Shaping a minibinder against an Mrr domain protein

An arginine on a strand of the target, next to a leucine, offers a binder both a positive charge and a long stalk to lie against. Nearby, a helix presents acidic and polar side chains. The target is a restriction endonuclease type IV Mrr domain-containing protein from Chloroflexales.

Target sequence: MTPASPNLSNLVREAGYKLIRIDQLRANRWLIMAESVEGKVLILAQQRPLIGAADVQDLAEQLRLTRVPIGYLLALGGRFSPEAQRTTAELRQPRIVLCGKIPPVDDAPRSAPSLEAI

Starting minibinder, 93 residues: SSLRDELIEDVEFYIKKMKKNGITDSKKLEEALEKFKEKGDLKTTRELRKEFRKFHNKNIKKIAKKSKDAAIVIYALKFRIERELKELLKELQ

Co-folded model of the target and the binder:
């Protein structure tokens, strides 16, 4: 029995982004392209208990393919493994943010802020 | 819950997406998947990877010529399947 799909378009809009497209990759996994005045973001949303380092790497490959500079790995009710957290923290480019909700557009990181922040 | 179950589901969804994009010559890949579902051993995993790569490489350019967006989705599934195959082969060796 496939679980009910989350209302992803509403989540994207509530965060302040314009939804470009949602593509379902499997019953509990979606690839979302969204846009703001700052540019495009790619969201890999997953409804599963544990999100690992491989999920970070998959989003990184998609960001490289699409040339989108920032991606959100979105946990819909699950958590991130220590390996996912470490992999993300060590990644310089592309920039990936692990999140439990889509970061509001006003609070979103900018491309390459880590080079200037410290 | 298992890496084997995730791989099976991802390959099945990949085949469905390819068929949705007009690519229906998936019989050899489907047969390799069925053997993998029966045994899930090193031999059937290697054969699944071989047939998956042959099928993907044969057909991805056809998808990309018709739709860049469709190709992006197919690549997302391909990246994940390749990682799952790599991890599973590490476990089996």
């Amino acid at each position: 029995m496939t679980p009910a799909s989350p209302n992803l378009s509403n989540l994207v809009r509530e965060a302040g982004y314009k939804l470009i497209r949602i593509d379902q990759l499997r019953a509990n996994r979606w690839l979302i392209m969204a846009e703001s005045v700052e540019g495009k973001v790619l969201i890999l949303a997953q409804q599963r208990p544990l999100i690992g380092a491989a999920d970070v790497q998959d989003l990184a490959e998609q960001l490289r393919l699409t040339r989108v500079p920032i991606g959100y790995l979105l946990a819909l009710g699950g958590r991130f493994s220590p390996e996912a957290q470490r992999t993300t923290a060590e990644l310089r480019q592309p920039r990936i943010v692990l999140c439990g909700k889509i970061p509001p557009v006003d609070d979103a990181p900018r491309s390459a802020p880590s080079l200037e922040a410290i | 819950s298992s890496l084997r179950d995730e791989l099976i589901e991802d390959v099945e969804f990949y085949i469905k997406k390819m068929k949705k994009n007009g690519i229906t010559d998936s019989k050899k890949l489907e047969e390799a998947l069925e053997k993998f579902k029966e045994k899930g051993d090193l031999k059937t995993t290697r054969e699944l990877r071989k047939e998956f790569r042959k099928f993907h490489n044969k057909n991805i350019k056809k998808i990309a010529k018709k739709s860049k967006d469709a190709a992006i989705v197919i690549y997302a599934l391909k990246f994940r399947i390749e990682r799952e195959l790599k991890e599973l082969l590490k476990e089996l060796q």

Every verdict on binding, like every structure here, is computed rather than measured. Each step mutates the template, meaning the best binder so far. At the outset, binder helix 1 lies by target Arg26, and binder helix 4 reaches from target Leu25 to the acidic helix.

Problem 1. Is the variant with aspartate 69 to glutamate and tyrosine 75 to glutamine predicted to bind worse than the template?

Solution. Yes, far worse. On helix 4 of the template, Asp69 forms a salt bridge with target Arg21, and Tyr75 rests on target Leu65. The variant has no reliable placement. A longer acid or a missing ring could be responsible, and neither mutation is kept.

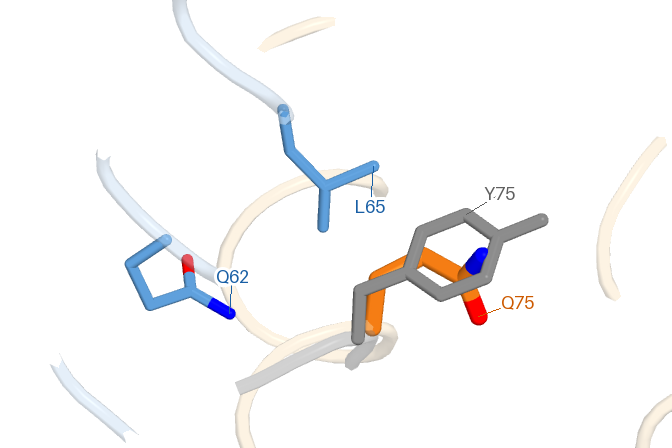
Tyrosine 75 to glutamine beside target Gln62 and Leu65, with the old side chain gray, the new one orange and target residues blue. Each close-up shows one of several predicted models, with close polar atoms joined by dashes; only those that persist from model to model count as bonds in the text.

Problem 2. Is predicted binding better after glutamate 6 to aspartate and arginine 83 to glutamate, or not?

Solution. Not better. It is much worse, with no dependable pose. Binder Glu6 pairs with target Arg48, while binder Arg83 bridges to target Asp58 and Glu61. Putting an acid opposite those acids probably turns attraction into repulsion, though that mutation is not tested alone.

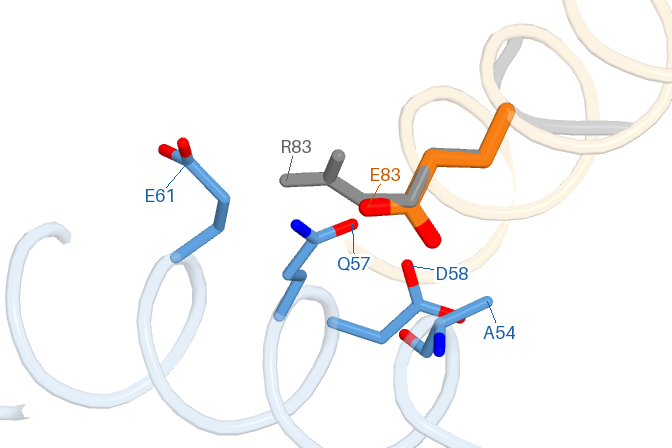
Arginine 83 to glutamate, overlaid on the template's pose, near target Gln57, Asp58 and Glu61.

Problem 3. Might valine 73 to leucine and phenylalanine 79 to tyrosine make this a weaker binder in the model?

Solution. Yes, a far weaker one. Binder Val73 lies against target Asp23, and binder Phe79 against target Glu61 and Gln62. Both replacements are larger, so crowding along helix 4 is plausible, but the variant's placement is too uncertain to show it.

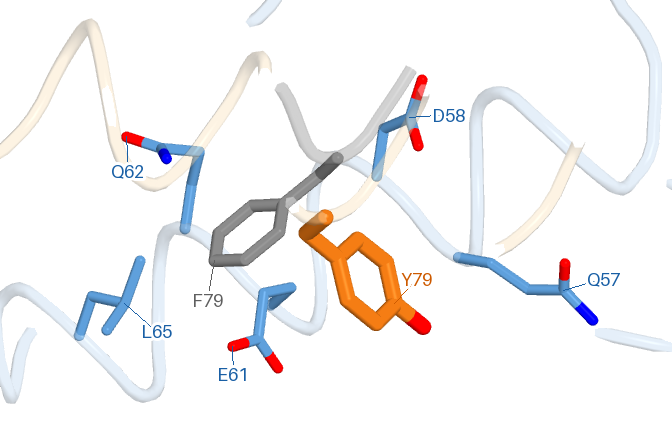
Phenylalanine 79 to tyrosine among target Asp58, Glu61, Gln62 and Leu65.

Problem 4. True or false: glutamate 9 to leucine and phenylalanine 79 to isoleucine would cost the binder some predicted binding.

Solution. False; it gains, and this variant becomes the template. Binder Leu9 gives up a salt bridge to target Arg26 but still lies against it. Binder Ile79 keeps the ring's neighbors, target Glu61 and Gln62, and adds Asp58. Elsewhere, binder Arg83 shifts its packing from target Gln57 to Asp58, and binder Glu6 loses its bridge to target Arg48. The compact isoleucine may seat the helix better, though either mutation could supply the gain.

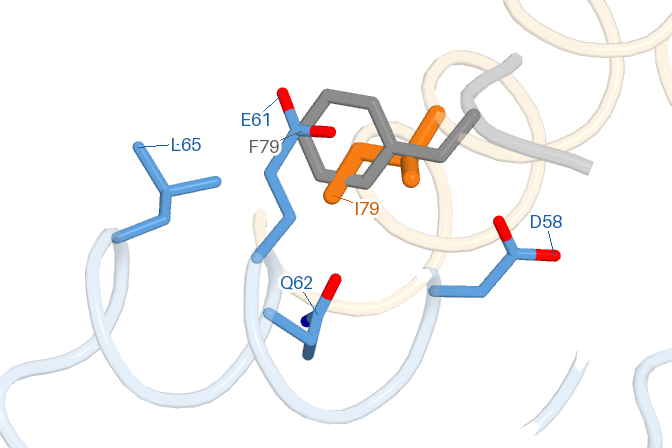
Phenylalanine 79 to isoleucine beside target Asp58, Glu61, Gln62 and Leu65.

Problem 5. Is the variant with glutamate 6 to aspartate and glutamate 84 to aspartate expected to bind worse than the template?

Solution. Yes, much worse, and its pose is unresolved. Binder Glu6 now pairs with target Arg26, while binder Glu84 has no lasting partner. Both mutations keep the charge and shorten the reach; the contacts do not explain so large a loss.

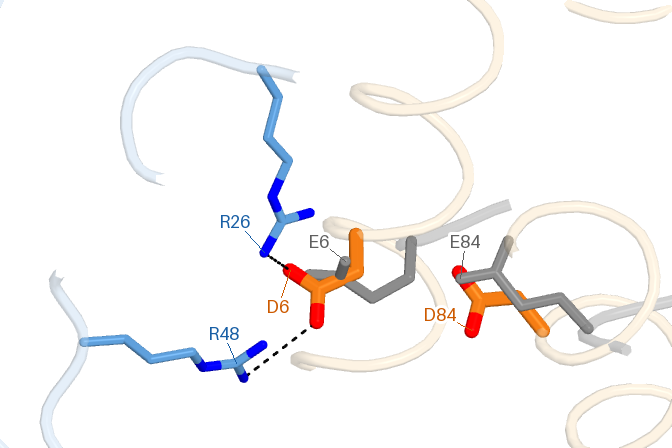
Glutamate 6 to aspartate and glutamate 84 to aspartate, with target Arg26 and Arg48.

Problem 6. Is modelled binding better after valine 73 to arginine and leucine 77 to alanine, or not?

Solution. No, it is far worse, and no convincing complex emerges. Binder Val73 touches target Asp23, and binder Leu77 covers target Leu25. Arginine could in principle pair with that aspartate, but it may be too bulky here, while alanine probably leaves the target leucine poorly covered.

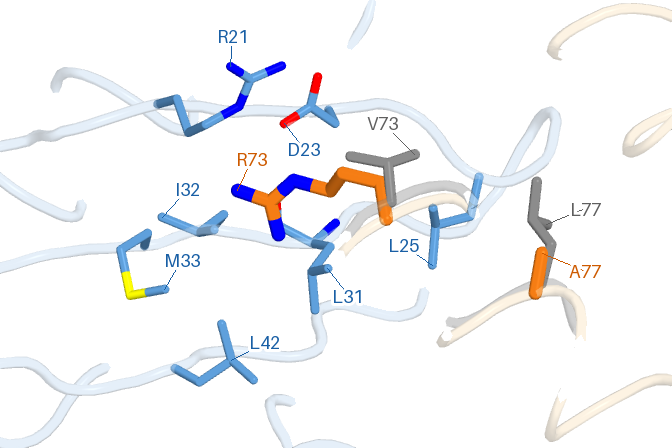
Valine 73 to arginine and leucine 77 to alanine, overlaid on the template's pose, near target Arg21, Asp23 and Leu25.

Problem 7. Could you tell me whether alanine 70 to serine and alanine 76 to glutamine weaken predicted binding?

Solution. They do, greatly, leaving the pose in doubt. Binder Ala70 only grazes target Arg21. Binder Ala76 sits against target Leu25 and has a backbone hydrogen bond with target Gln62. So close an approach may leave no room for glutamine.

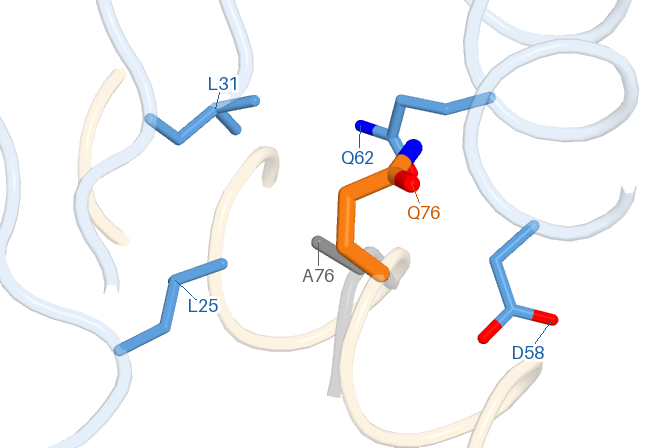
Alanine 76 to glutamine, overlaid on the template's pose, among target Leu25, Leu31, Asp58 and Gln62.

Problem 8. True or false: leucine 9 to phenylalanine and alanine 76 to glycine would cost some computed binding.

Solution. True, a great deal is lost, and the binder cannot be placed with confidence. Glycine removes the methyl group that meets target Leu25 and tends to loosen helices. A rigid ring may also fit target Arg26 less well than binder Leu9 does.

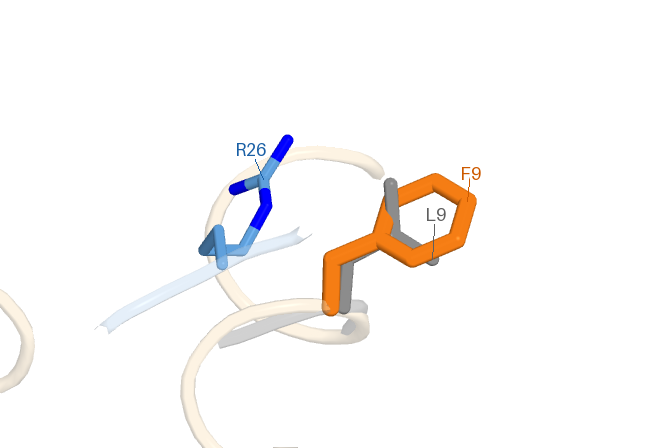
Leucine 9 to phenylalanine, overlaid on the template's pose, beside target Arg26.

Problem 9. Is the variant with isoleucine 72 to tryptophan and isoleucine 79 to valine predicted to bind worse than the template?

Solution. Yes, far worse, with no trustworthy pose. Binder Ile72 rests on target Thr66, and binder Ile79 spans target Asp58, Glu61 and Gln62. Tryptophan may overfill one spot along the target helix while valine underfills the other.

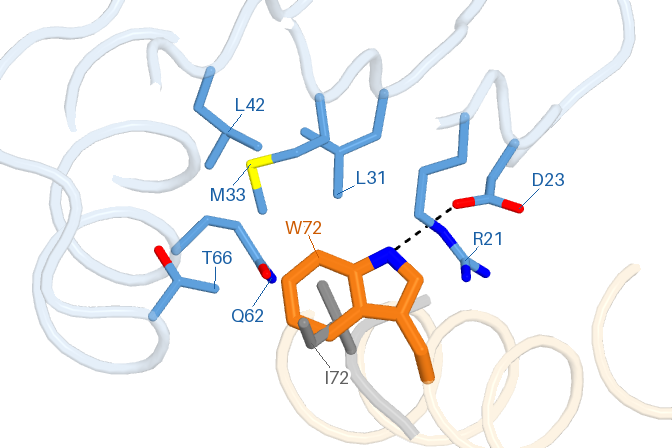
Isoleucine 72 to tryptophan among target Met33, Leu42, Gln62 and Thr66.

Problem 10. Is predicted binding better after phenylalanine 13 to leucine and leucine 77 to phenylalanine, or not?

Solution. Better, yes, and both mutations enter the template. Binder Phe13 lies across target Gln24, Leu25 and Arg26, whereas Leu13 meets only Arg26. Binder Phe77 takes over the contact with target Leu25. Binder Lys17 gains a salt bridge to target Asp23, and binder Asp69 trades packing against target Arg21 for contact with Met33 and a bridge to Lys40. Moving the ring from helix 1 to helix 4 may let both settle better, but the mutations' separate effects are unknown.

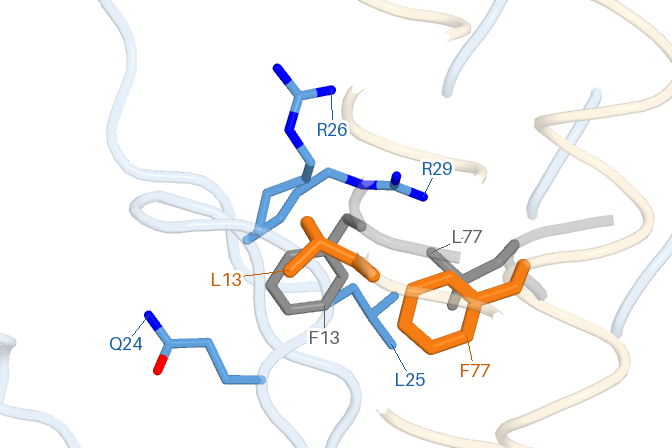
Phenylalanine 13 to leucine and leucine 77 to phenylalanine around target Gln24, Leu25 and Arg26.

Problem 11. Might glutamate 6 to aspartate, isoleucine 72 to leucine, tyrosine 75 to phenylalanine and phenylalanine 77 to leucine make a weaker binder in the model?

Solution. Yes, far weaker, and its position is uncertain. Binder Glu6 and Tyr75 now only brush the target. Binder Ile72, however, nestles among target Met33, Leu42 and Thr66, and binder Phe77 covers target Leu25. Leucine keeps both positions hydrophobic, so shape may be what suffers.

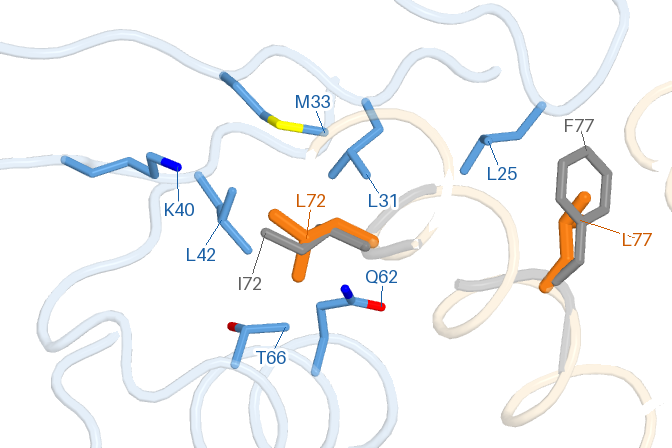
Isoleucine 72 to leucine and phenylalanine 77 to leucine, overlaid on the template's pose, near target Leu25, Met33, Leu42 and Thr66.

Problem 12. True or false: on the present template, glutamate 6 to aspartate and glutamate 84 to aspartate would cost some predicted binding.

Solution. True, and the loss is large. Binder Asp6 forms a salt bridge with target Arg26, which Glu6 only skims, and binder position 84 still lacks a stable partner. But the binder shifts, losing the links from its Lys17 to target Asp23 and from its Asp69 to target Met33 and Lys40. Those losses seem to outweigh the new bridge.

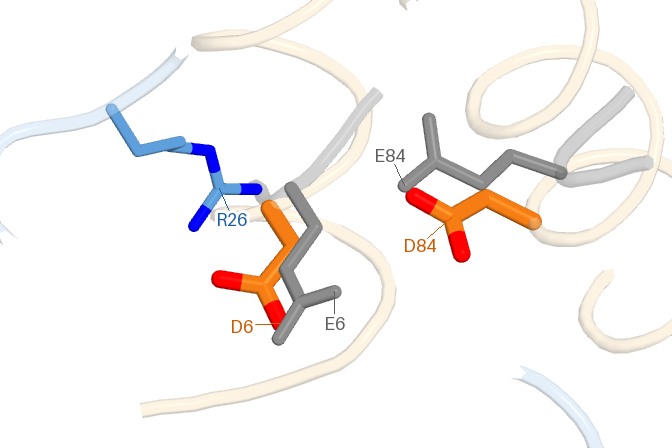
Glutamate 6 to aspartate and glutamate 84 to aspartate, with target Arg26.

Problem 13. Is the variant with arginine 80 to glycine and glutamate 84 to aspartate expected to bind worse than the template?

Solution. Yes, much worse, with no settled pose. Binder Arg80 sits near the like charges of target Arg26, Arg29 and Arg48, yet it also leans on Arg29 and pairs with target Asp55. Glycine removes those contacts along with the repulsion and may destabilize helix 4. Binder Glu84 has no regular contact to lose.

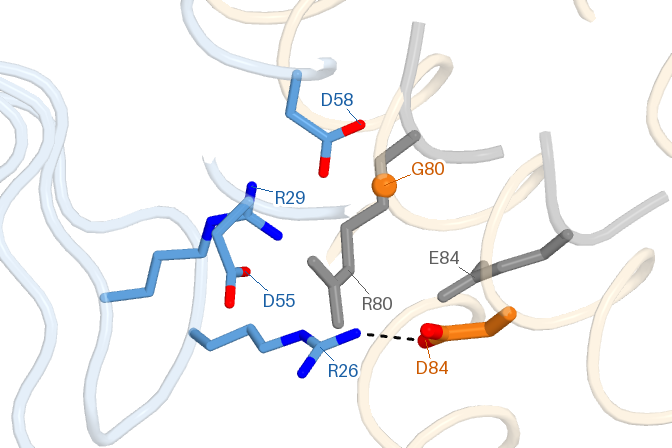
Arginine 80 to glycine and glutamate 84 to aspartate near target Arg26, Arg29, Asp55 and Asp58.

Problem 14. Is computed binding better after leucine 9 to methionine and arginine 80 to tyrosine, or not?

Solution. No, far worse, and the new contacts cannot be trusted. Tyrosine cannot replace the salt bridge to target Asp55, and its ring may fit poorly beside target Arg29. Flexible methionine may also lie less firmly than leucine against target Arg26.

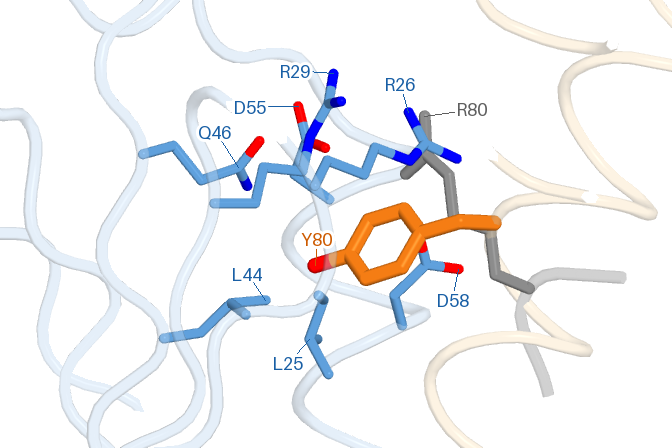
Arginine 80 to tyrosine among target Leu25, Arg26, Arg29 and Asp55.

Problem 15. Could you tell me whether aspartate 10 to serine, lysine 43 to glutamate, arginine 80 to glutamine and glutamate 84 to aspartate make predicted binding weaker?

Solution. Not weaker; stronger, in fact, and all four join the template. Binder Gln80 gives up the bridge to target Asp55 but hydrogen bonds to target Arg26, Arg29 and the backbone of Leu25. Binder Ser10 also bonds to that backbone, replacing a salt bridge to target Arg26, which now pairs with binder Asp84. Binder position 43, on helix 3, has no consistent contact before or after.

A neutral amide plausibly suits this positive patch by easing repulsion while still making bonds, though no mutation is isolated. Asp84 also appears in losing variants, so its value may depend on its neighbors.

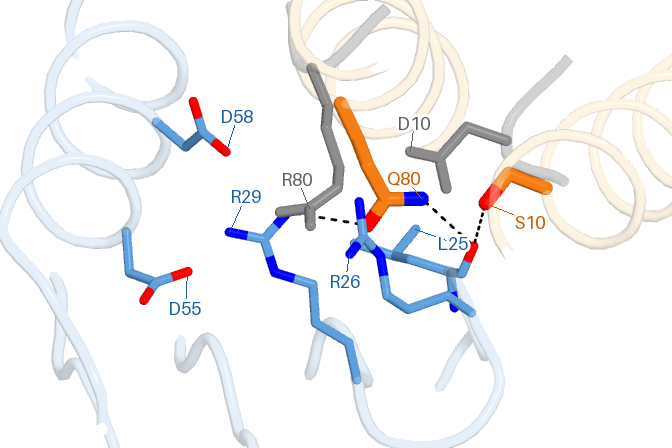
Arginine 80 to glutamine and aspartate 10 to serine beside target Leu25, Arg26 and Arg29.

Problem 16. True or false: leucine 9 to valine, leucine 13 to asparagine, phenylalanine 77 to leucine and arginine 83 to glutamine would cost some modelled binding.

Solution. True, much is lost, along with any clear pose. In the template, Leu9 meets target Arg26 and Ala27, Leu13 meets target Gln24, and Phe77 meets target Leu25. The mutations trim all that hydrophobic surface and remove the charge that pairs binder Arg83 with target Asp58. Any of these could matter.

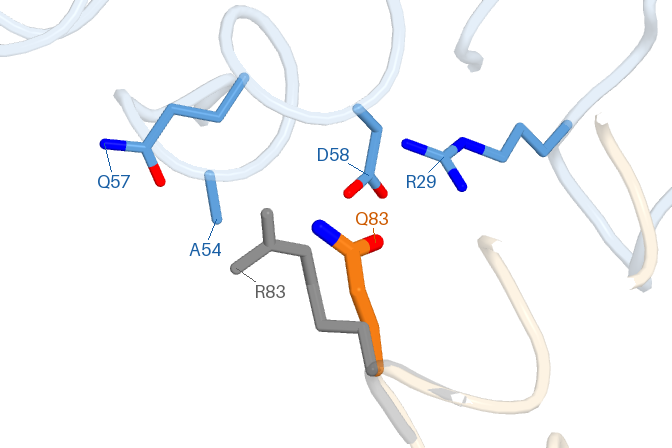
Arginine 83 to glutamine, overlaid on the template's pose, near target Ala54, Gln57 and Asp58.

Problem 17. Is the variant with phenylalanine 77 to aspartate and isoleucine 79 to lysine predicted to bind worse than the template?

Solution. Yes, far worse, with no credible placement. Aspartate puts a charge where binder Phe77 covers target Leu25. Lysine might seem suited to target Asp58 and Glu61, but binder Ile79 fits against them, and against target Gln62 and Leu65, without any charge. Burying new charges at these positions is probably costly.

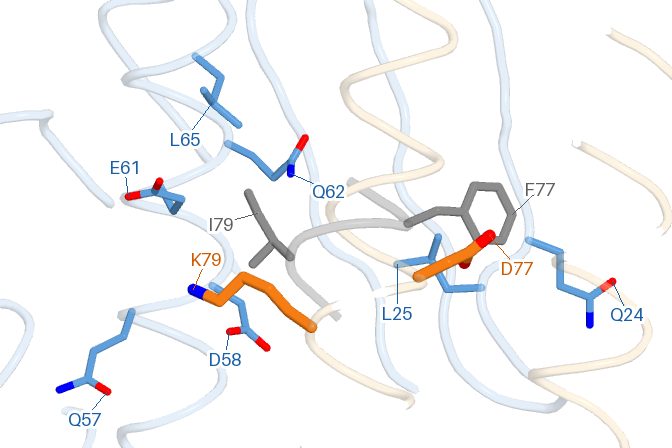
Isoleucine 79 to lysine and phenylalanine 77 to aspartate near target Leu25, Asp58, Glu61 and Leu65.

The best design is the template from step 15, which carries the mutations of steps 4, 10 and 15. It has a confidently modelled interface and is predicted to bind far better than the start.

Final sequence: SSLRDELILSVELYIKKMKKNGITDSKKLEEALEKFKEKGDLETTRELRKEFRKFHNKNIKKIAKKSKDAAIVIYAFKIQIERDLKELLKELQ

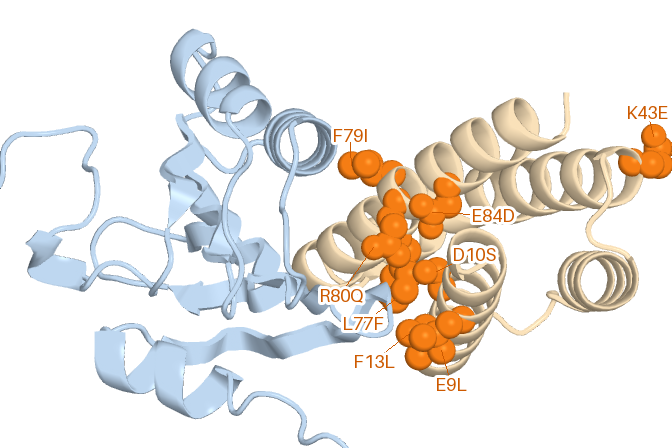
The whole final complex, with the target pale blue, the binder pale orange and side chains that differ from the start as orange spheres.

The predictions favor a closely fitted hydrophobic face on binder helix 4: Ile72 against target Met33 and Leu42, compact Val73 by target Arg21 and Asp23, small Ala76 and aromatic Phe77 on target Leu25, and Ile79 along the target helix. Binder Leu9 and Leu13 extend the packing from helix 1.

Around target Arg26 they favor neutral hydrogen bonding from binder Gln80 and Ser10, flanked by acidic Glu6 and Asp84. Further out they favor opposite charges, pairing binder Arg83 with target Asp58, binder Lys17 with target Asp23, and binder Asp69 with target Lys40.

They disfavor charges or oversized side chains on the hydrophobic face, glycine in helix 4, a shorter acid at binder position 6 and loss of the positive charge at binder position 83. Because every step combines mutations, each of these preferences remains an inference.